The target was a META domain-containing protein from Corynebacterium, or possibly one domain of it. The binding site spanned several β-strands, rich in glycine and other small residues, and the loops beside them, which carried polar, charged and hydrophobic side chains.

Target sequence: MSLRSSLAVASAVLLAGATTAHAASLTDTEWALADAPDAFFVLHENGTLSGNDGCNVFGGSAALDGDVLTVGGLSSTLRYCDMEVSLTSILNGTTAVTVTGDTLTLTDAQGAEWAFTTKK

The starting design was a 92-residue helical minibinder: QHLNYYLYLGSGENPLEDFMSLKRQIMDILDELERYIEDDPELRRARDSLKAMLELTAREVRRDPSQAREDAEFFMEQMGEFIRRVEERLRR

The two are predicted to dock like this:
């Protein structure tokens, strides 16, 4: 009977320990999109998310369960700008987050990955 | 079950100062609302998201006040919507 496997618990502990020892804090860090540094977001421990998409300030909710990230309720200020990448669209489509060193990676439901680095 | 809060936006002669004044008014109201929403995690998250948006927008308005009036009007509307959500919760 391999229900949820006790080995999965042991593996999770090892990965968490290694990752947290060398990673920037996932929460309360400004994570800037690698190719557009004016676009960034912050995950807050109180279950909120905020940022600037390079044009508009936005805010919403973010639920994190392990590496599963669920974003909801995004609203933004209403400036019109010509933007190549929509950070709010990336966030709305995100299912997972990982942090390795100073790099945060968001993964969407199609498996596309978006890289972020600490701002400044 | 009526929440009577007033927000005042200046005439637009100094859009930066008008925005910062409105931000202070909104922050004070959002803090006072804790007693009505402390047991509603969804409303508390919405309140905190609005506060975070205000802080980031203030940073942008200080850098470039050209949209400060439009930002102020956006947050006045968002506060109206949030107050209505709190009022609806209190009637249940």
């Amino acid at each position: 009977m391999s229900l949820r496997s006790s080995l999965a618990v042991a593996s999770a502990v090892l990965l968490a320990g290694a990752t947290t020892a060398h990673a920037a804090s996932l929460t309360d860090t400004e994570w800037a999109l690698a190719d557009a540094p004016d676009a960034f977001f912050v995950l807050h421990e109180n279950g909120t998310l905020s940022g600037n998409d390079g044009c508009n300030v936005f805010g919403g909710s973010a639920a994190l369960d392990g590496d599963v990230l669920t974003v909801g309720g995004l609203s933004s200020t209403l400036r019109y700008c010509d933007m190549e990448v929509s950070l709010t669209s990336i966030l709305n489509g995100t299912t997972a987050v990982t942090v390795t060193g100073d790099t945060l990676t968001l993964t969407d439901a199609q498996g596309a990955e978006w890289a972020f680095t600490t701002k400044k | 079950q009526h929440l009577n809060y007033y927000l005042y936006l200046g005439s637009g002669e100094n859009p930066l100062e008008d925005f910062m004044s409105l931000k202070r008014q909104i922050m004070d109201i959002l803090d006072e609302l804790e007693r009505y929403i402390e047991d509603d995690p969804e409303l508390r998250r919405a309140r905190d998201s609005l506060k975070a948006m205000l802080e980031l927008t203030a940073r942008e308005v200080r850098r470039d006040p050209s949209q400060a009036r439009e930002d102020a009007e956006f947050f006045m509307e968002q506060m109206g919507e949030f107050i209505r959500r709190v009022e609806e919760r209190l009637r249940r």

Its second helix lay across the strands, with binder Met53 and Leu56 against the sheet and binder Arg59 paired with target Glu30. Its third helix met the target loop running from Ser76 to Arg79. All structures and binding effects described here were computed rather than measured, and may be mistaken. Each mutant of the binder was compared with the parent, meaning the best design up to that point.

The first mutant changed serine 49 to glutamate and was predicted to bind better. The serine had rested on target Thr48 and hydrogen-bonded to the backbone of target Gly60. Glutamate kept both interactions and also lay against Gly59 and Gly60, whose lack of side chains probably left room for a longer residue. Further away, binder Glu60, Asp64 and Gln67 gained hydrogen bonds to target Asn52, Arg79 and Tyr80, respectively, so the benefit may not have been purely local. This mutant became the parent.

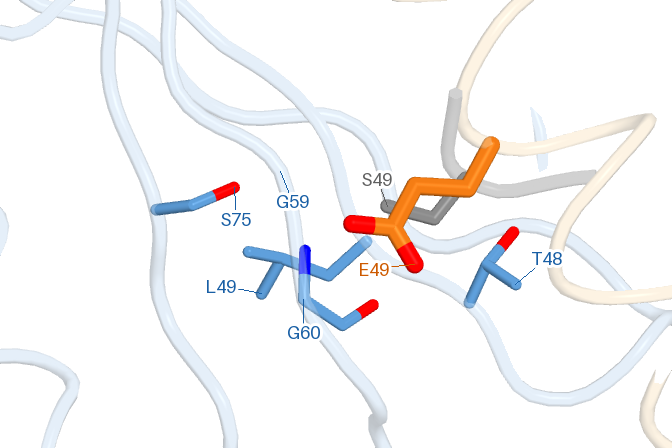
Serine 49 to glutamate near target Thr48, Gly59 and Gly60, with the old side chain in gray, the new one in orange and target residues in blue. In every panel, a dashed line is a polar contact in that particular model; some don't hold up in repeat predictions, and the text doesn't count them.

Mutating phenylalanine 75 to asparagine had a strongly negative predicted effect. The ring, on the third helix, had leaned against target Thr77, and without it no reliable binding arrangement emerged. That contact seems modest for so large a loss. The phenylalanine may also have supported the binder's own helical packing, a job for which a small polar amide is poorly suited.

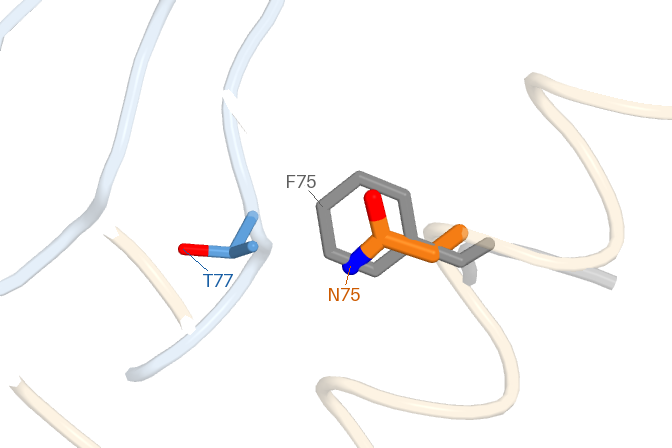
Phenylalanine 75 to asparagine beside target Thr77.

A double mutant, aspartate 48 to asparagine and glutamate 49 to lysine, scored above the parent. Asn48 stayed against target Asn46, though without the aspartate's hydrogen bond. Lys49 remained over target Gly59 and Gly60, gave up the contact with Thr48 and the bond to Gly60, and reached new hydrogen-bonding partners in Ser75 and the backbone of Gly73. Binder Phe74 also lay against target Leu78, as in the starting design. The lysine's reach may have helped, but the two contributions could not be separated. Both mutations were carried forward.

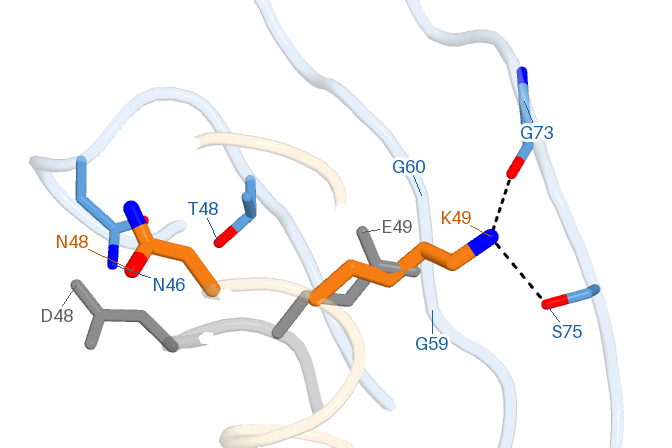
Aspartate 48 to asparagine and glutamate 49 to lysine, with target Asn46, Gly60, Gly73 and Ser75.

Changing methionine 53 to leucine was predicted to be severely damaging. The methionine had stretched from the second helix over target Val57, Phe58, Gly59 and Ser76, whereas the mutant could not be placed on the target with confidence. Since both residues are hydrophobic, shape was the likely cause: a slender, flexible methionine can settle against a sheet in ways that a shorter, forked leucine cannot.

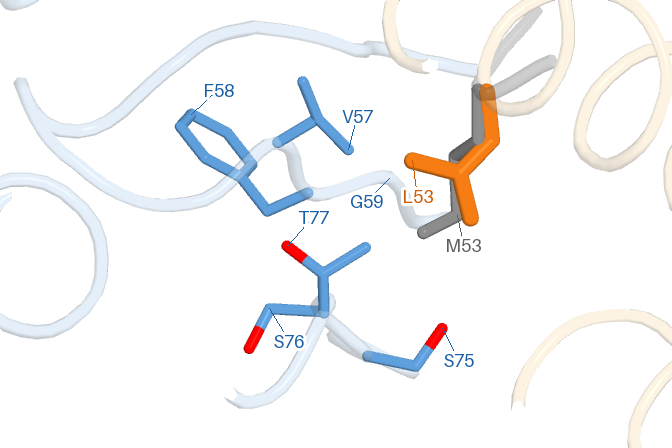
Methionine 53 to leucine among target Val57, Phe58, Gly59 and Ser76.

The mutant with valine 61 changed to isoleucine scored below the parent. The valine, on the second helix, had only grazed target Arg79, and the isoleucine made no lasting contact. Elsewhere, binder Gln67 lost its hydrogen bond to target Tyr80, binder Asp71 and Phe75 lost their packing against target Arg79 and Thr77, and binder Arg59 came near the similarly charged target Lys119. The extra methylene may have nudged the binder's helices out of position.

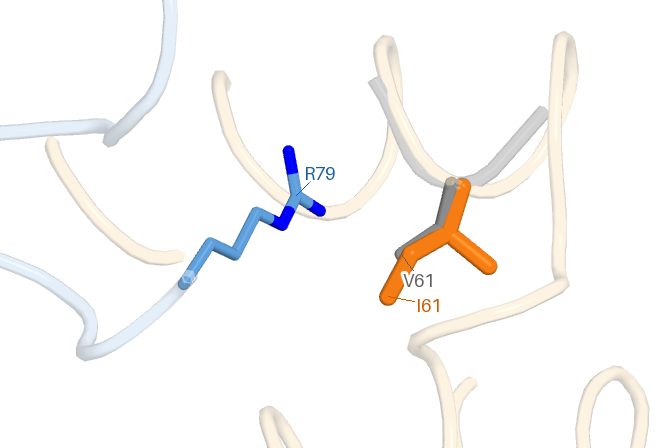
Valine 61 to isoleucine near target Arg79.

Asparagine 48 to arginine, combined with methionine 53 to isoleucine, was predicted to bind far worse. The parent had touched target Asn46 through position 48 and the sheet around Val57 through position 53, but the mutant had no dependable docked structure. Isoleucine branches even closer to the backbone than leucine and plausibly shared its difficulty, although the bulky arginine could also have contributed.

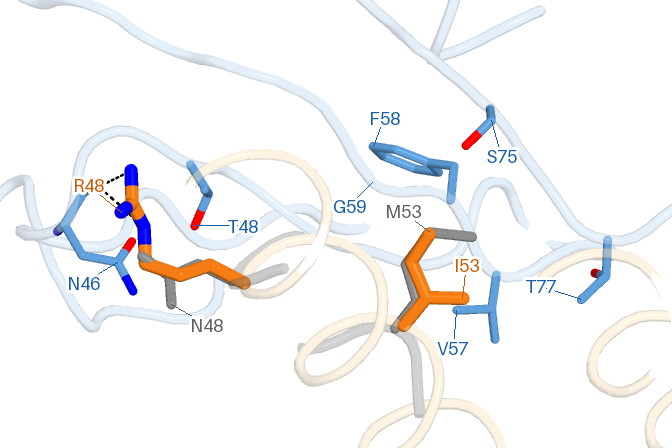
Asparagine 48 to arginine and methionine 53 to isoleucine, with target Asn46, Val57, Phe58 and Gly59.

For phenylalanine 74 to leucine, the predicted effect was again strongly negative. The ring had covered target Ser76, Thr77 and Leu78, and with leucine the binder's placement became uncertain. A broad, flat side chain apparently spanned this stretch of loop in a way that a smaller aliphatic one could not.

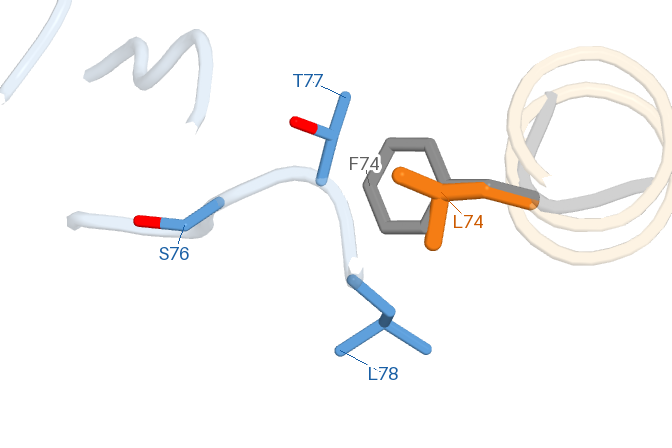
Phenylalanine 74 to leucine, laid onto the parent's pose beside target Ser76, Thr77 and Leu78.

Mutating alanine 52 to phenylalanine was predicted to be tolerated, with no clear gain. The alanine, on the second helix, had been just within reach of target His44 and Ser50, and the new ring lay against His44. There seemed to be spare room here, but filling it earned little, and the parent was retained.

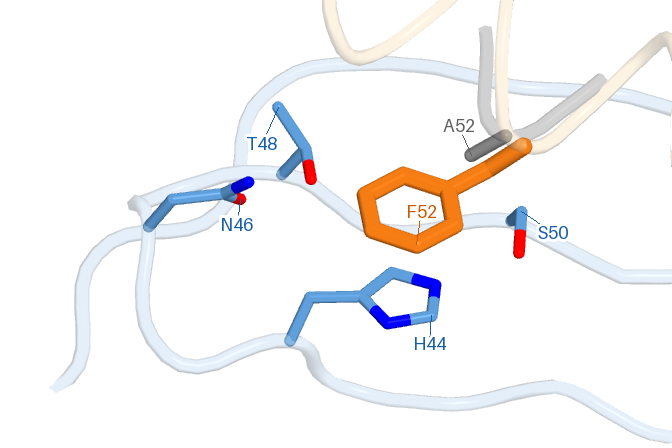
Alanine 52 to phenylalanine near target His44 and Ser50.

Lysine 49 to valine, together with glutamate 70 to arginine, was predicted to be advantageous. Valine gave up the lysine's hydrogen bonds to target Gly73 and Ser75 and sat compactly against Thr48, Gly59 and Gly60. On the third helix, Glu70 had made no persistent contact, whereas Arg70 lay along target Leu78 and Tyr80 and hydrogen-bonded to the backbone of the first and to the second.

Arginine suits such a loop because it combines a long packing surface with several hydrogen-bond donors, though neither mutation was tested alone. The gain came despite binder Arg59 moving close to the positive target Lys119, and the double mutant became the parent.

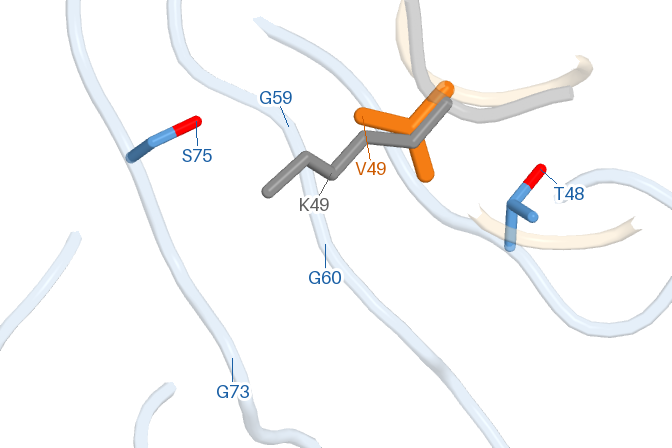
Lysine 49 to valine, with target Thr48, Gly59, Gly60, Gly73 and Ser75.

A mutant pairing leucine 56 to isoleucine with aspartate 71 to serine scored far below this parent. Ile56 touched the same target residues as the leucine had: Phe40, Ser50, Gly51 and Val57. Ser71, however, lost the aspartate's salt bridge and packing with target Arg79. Binder Arg70 also lost its packing against target Leu78 and its bond to Tyr80, and binder Gln67 lost its bond to the Tyr80 backbone. This pattern suggested that the salt bridge helped hold the whole loop, although a poorer fit of isoleucine could not be excluded.

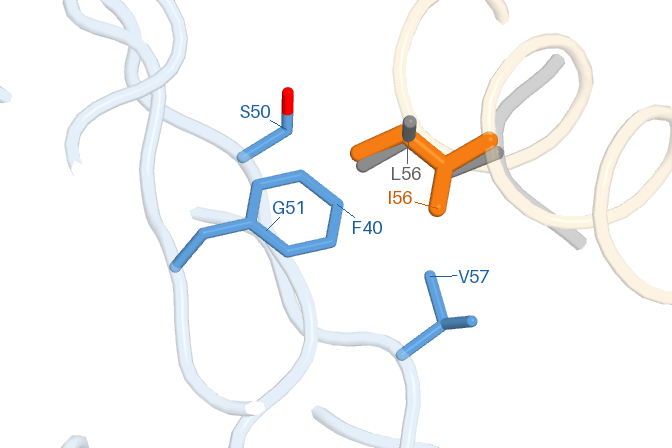
Leucine 56 to isoleucine among target Phe40, Ser50, Gly51 and Val57.

With arginine 70 changed to proline, the binder was predicted to bind much worse. Proline replaced none of the contacts with target Leu78 and Tyr80. Binder Gln67 lost its hydrogen bond to Tyr80 as well, and binder Asp71 and Phe75 no longer packed against target Arg79 and Thr77. Proline lacks a backbone amide hydrogen and restricts the chain, so it may have distorted the third helix in addition to removing the arginine.

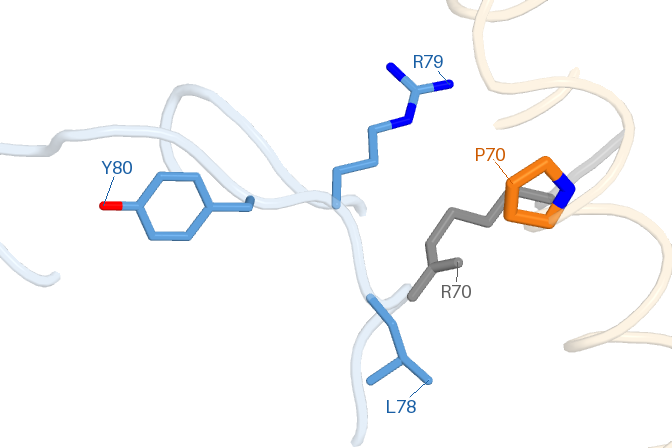
Arginine 70 to proline beside target Leu78, Arg79 and Tyr80.

The predicted effect of aspartate 64 to serine was neutral. In the binder loop between the second and third helices, the aspartate had made only glancing contact with target Arg79, and the serine hydrogen-bonded to it through the backbone. A negative charge at this position therefore appeared dispensable. The parent was kept.

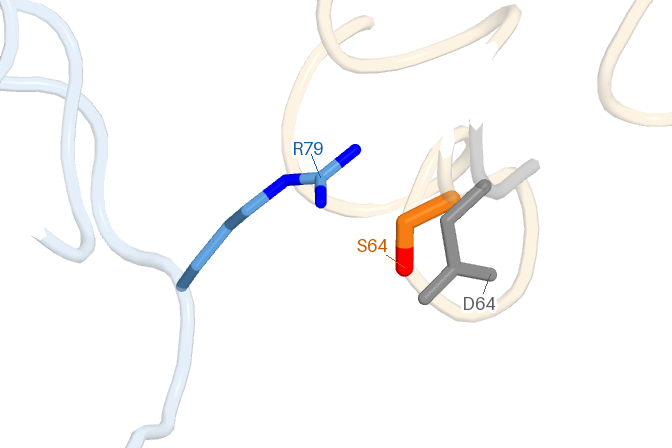
Aspartate 64 to serine near target Arg79.

Glutamine 67 to glycine, in the same loop, scored about level with the parent and was not adopted. The glutamine had lain against target Arg79 and Tyr80 and bonded to the Tyr80 backbone, while glycine only brushed Arg79. Binder Glu60 and Asp64 now formed salt bridges with that arginine, perhaps compensating. The result suggested that losing the Gln67 bond was not by itself the reason earlier mutants had suffered.

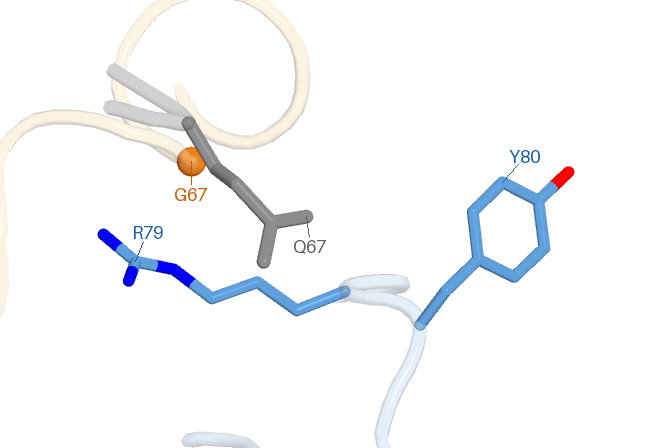
Glutamine 67 to glycine beside target Arg79 and Tyr80.

Combining arginine 59 to leucine with aspartate 71 to glycine was predicted to be highly damaging. The mutations removed the binder's side of two salt bridges, to target Glu30 and Arg79, and no convincing complex was obtained. Any relief of repulsion from target Lys119 was evidently insufficient. Glycine may also have weakened the third helix, and the loss could not be assigned to either position alone.

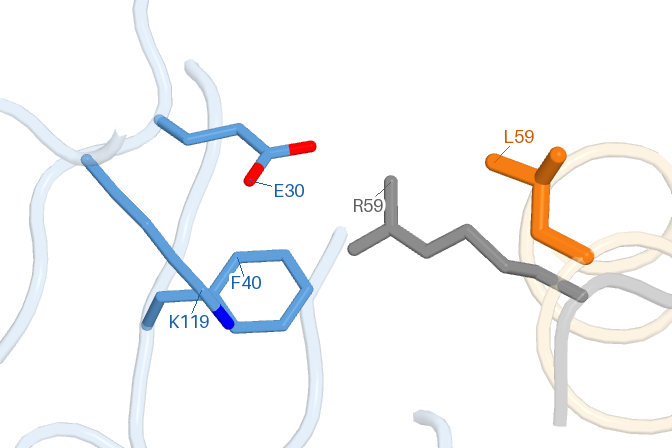
Arginine 59 to leucine near target Glu30, Phe40 and Lys119.

The double mutant of methionine 53 to alanine and leucine 56 to tyrosine was predicted to bind far worse. The original residues had together covered the target sheet from Phe40 to Gly59, and their replacements gave no trustworthy binding geometry. Alanine probably left a gap, while tyrosine may have been too large for the space over target Ser50 and Gly51.

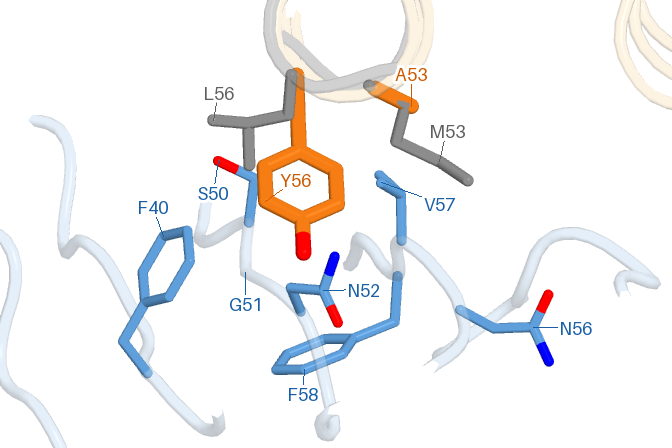
Methionine 53 to alanine and leucine 56 to tyrosine, laid onto the parent's pose near target Phe40, Ser50, Gly51 and Val57.

Methionine 53 to arginine with glutamate 60 to asparagine also scored far below the parent. Binder Glu60 had only skimmed target Asn52, Val57 and Arg79, whereas Met53 had been closely seated on the sheet. The mutant's position on the target was unresolved. Arginine is long and flexible like methionine, but burying its charge beside target Val57 and Phe58 would be costly, making it the likelier cause.

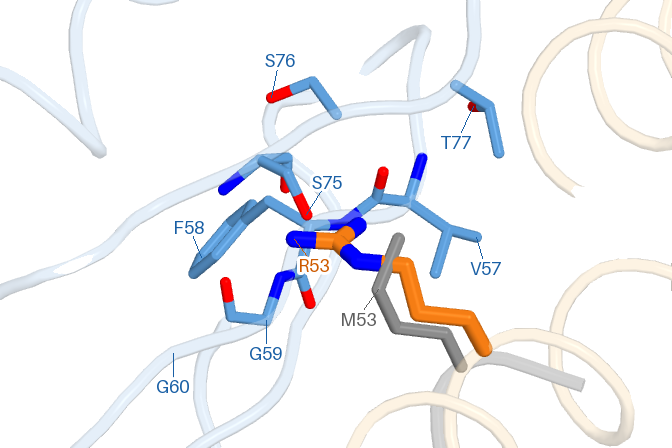
Methionine 53 to arginine, laid onto the parent's pose near target Val57, Phe58, Gly59 and Ser76.

Alanine 52 to leucine with glutamate 60 to aspartate left predicted binding essentially unchanged. Leu52 reached target His44, as phenylalanine had, and Asp60 turned a marginal contact with target Asn52 into a hydrogen bond. Meanwhile binder Asn48 slipped away from target Asn46. These peripheral changes may have been small or may have cancelled, and the parent stood.

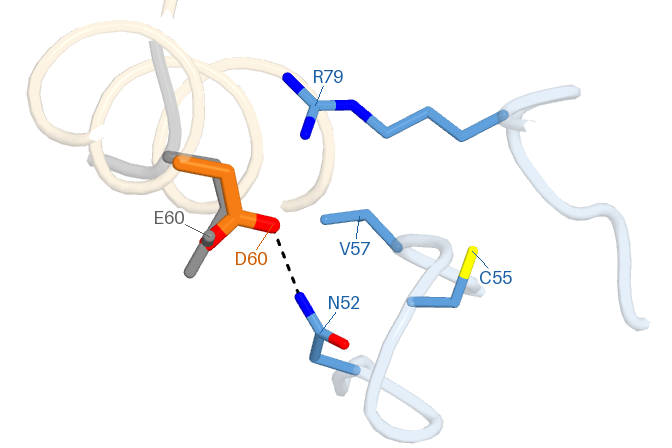
Glutamate 60 to aspartate near target Asn52, Val57 and Arg79.

The best design overall thus differed from the start by aspartate 48 to asparagine, serine 49 to valine and glutamate 70 to arginine. It was predicted to bind far better than the starting design, with a confidently modelled interface.

Its sequence was: QHLNYYLYLGSGENPLEDFMSLKRQIMDILDELERYIEDDPELRRARNVLKAMLELTAREVRRDPSQARRDAEFFMEQMGEFIRRVEERLRR

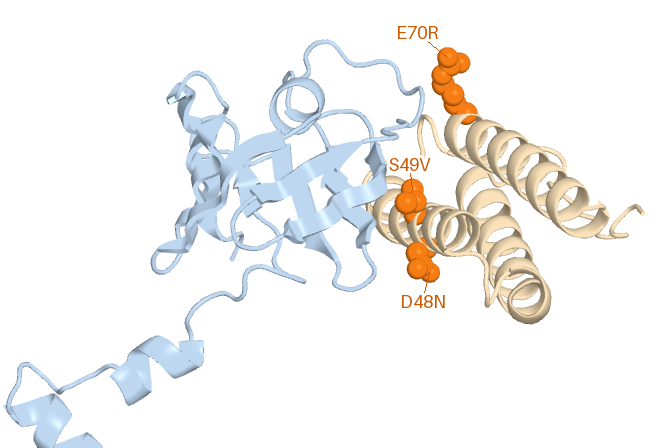
The whole final complex, with the target in pale blue, the binder in pale orange and the side chains that differ from the start as orange spheres.

On the target's sheet, the predictions favored a slender, flexible hydrophobic residue at binder position 53, where every mutant lacking methionine fared badly. Leucine was the best-supported choice at 56, though it was only ever changed alongside another residue. Position 49 accepted varied side chains that covered target Gly59 and Gly60, with valine in the best design. Along the target loop from Ser76 to Tyr80, the predictions favored phenylalanines at binder positions 74 and 75 and, on the evidence of paired mutations, arginine at 70 and an aspartate at 71 facing target Arg79. The salt bridge from binder Arg59 to target Glu30 was retained but never tested alone.

Binder positions 52, 60, 64 and 67 tolerated some change without predicted gain. The changes to avoid were branched, small or charged replacements for Met53, smaller residues in place of the two phenylalanines, extra bulk at 61, proline at 70 and loss of the acid at 71.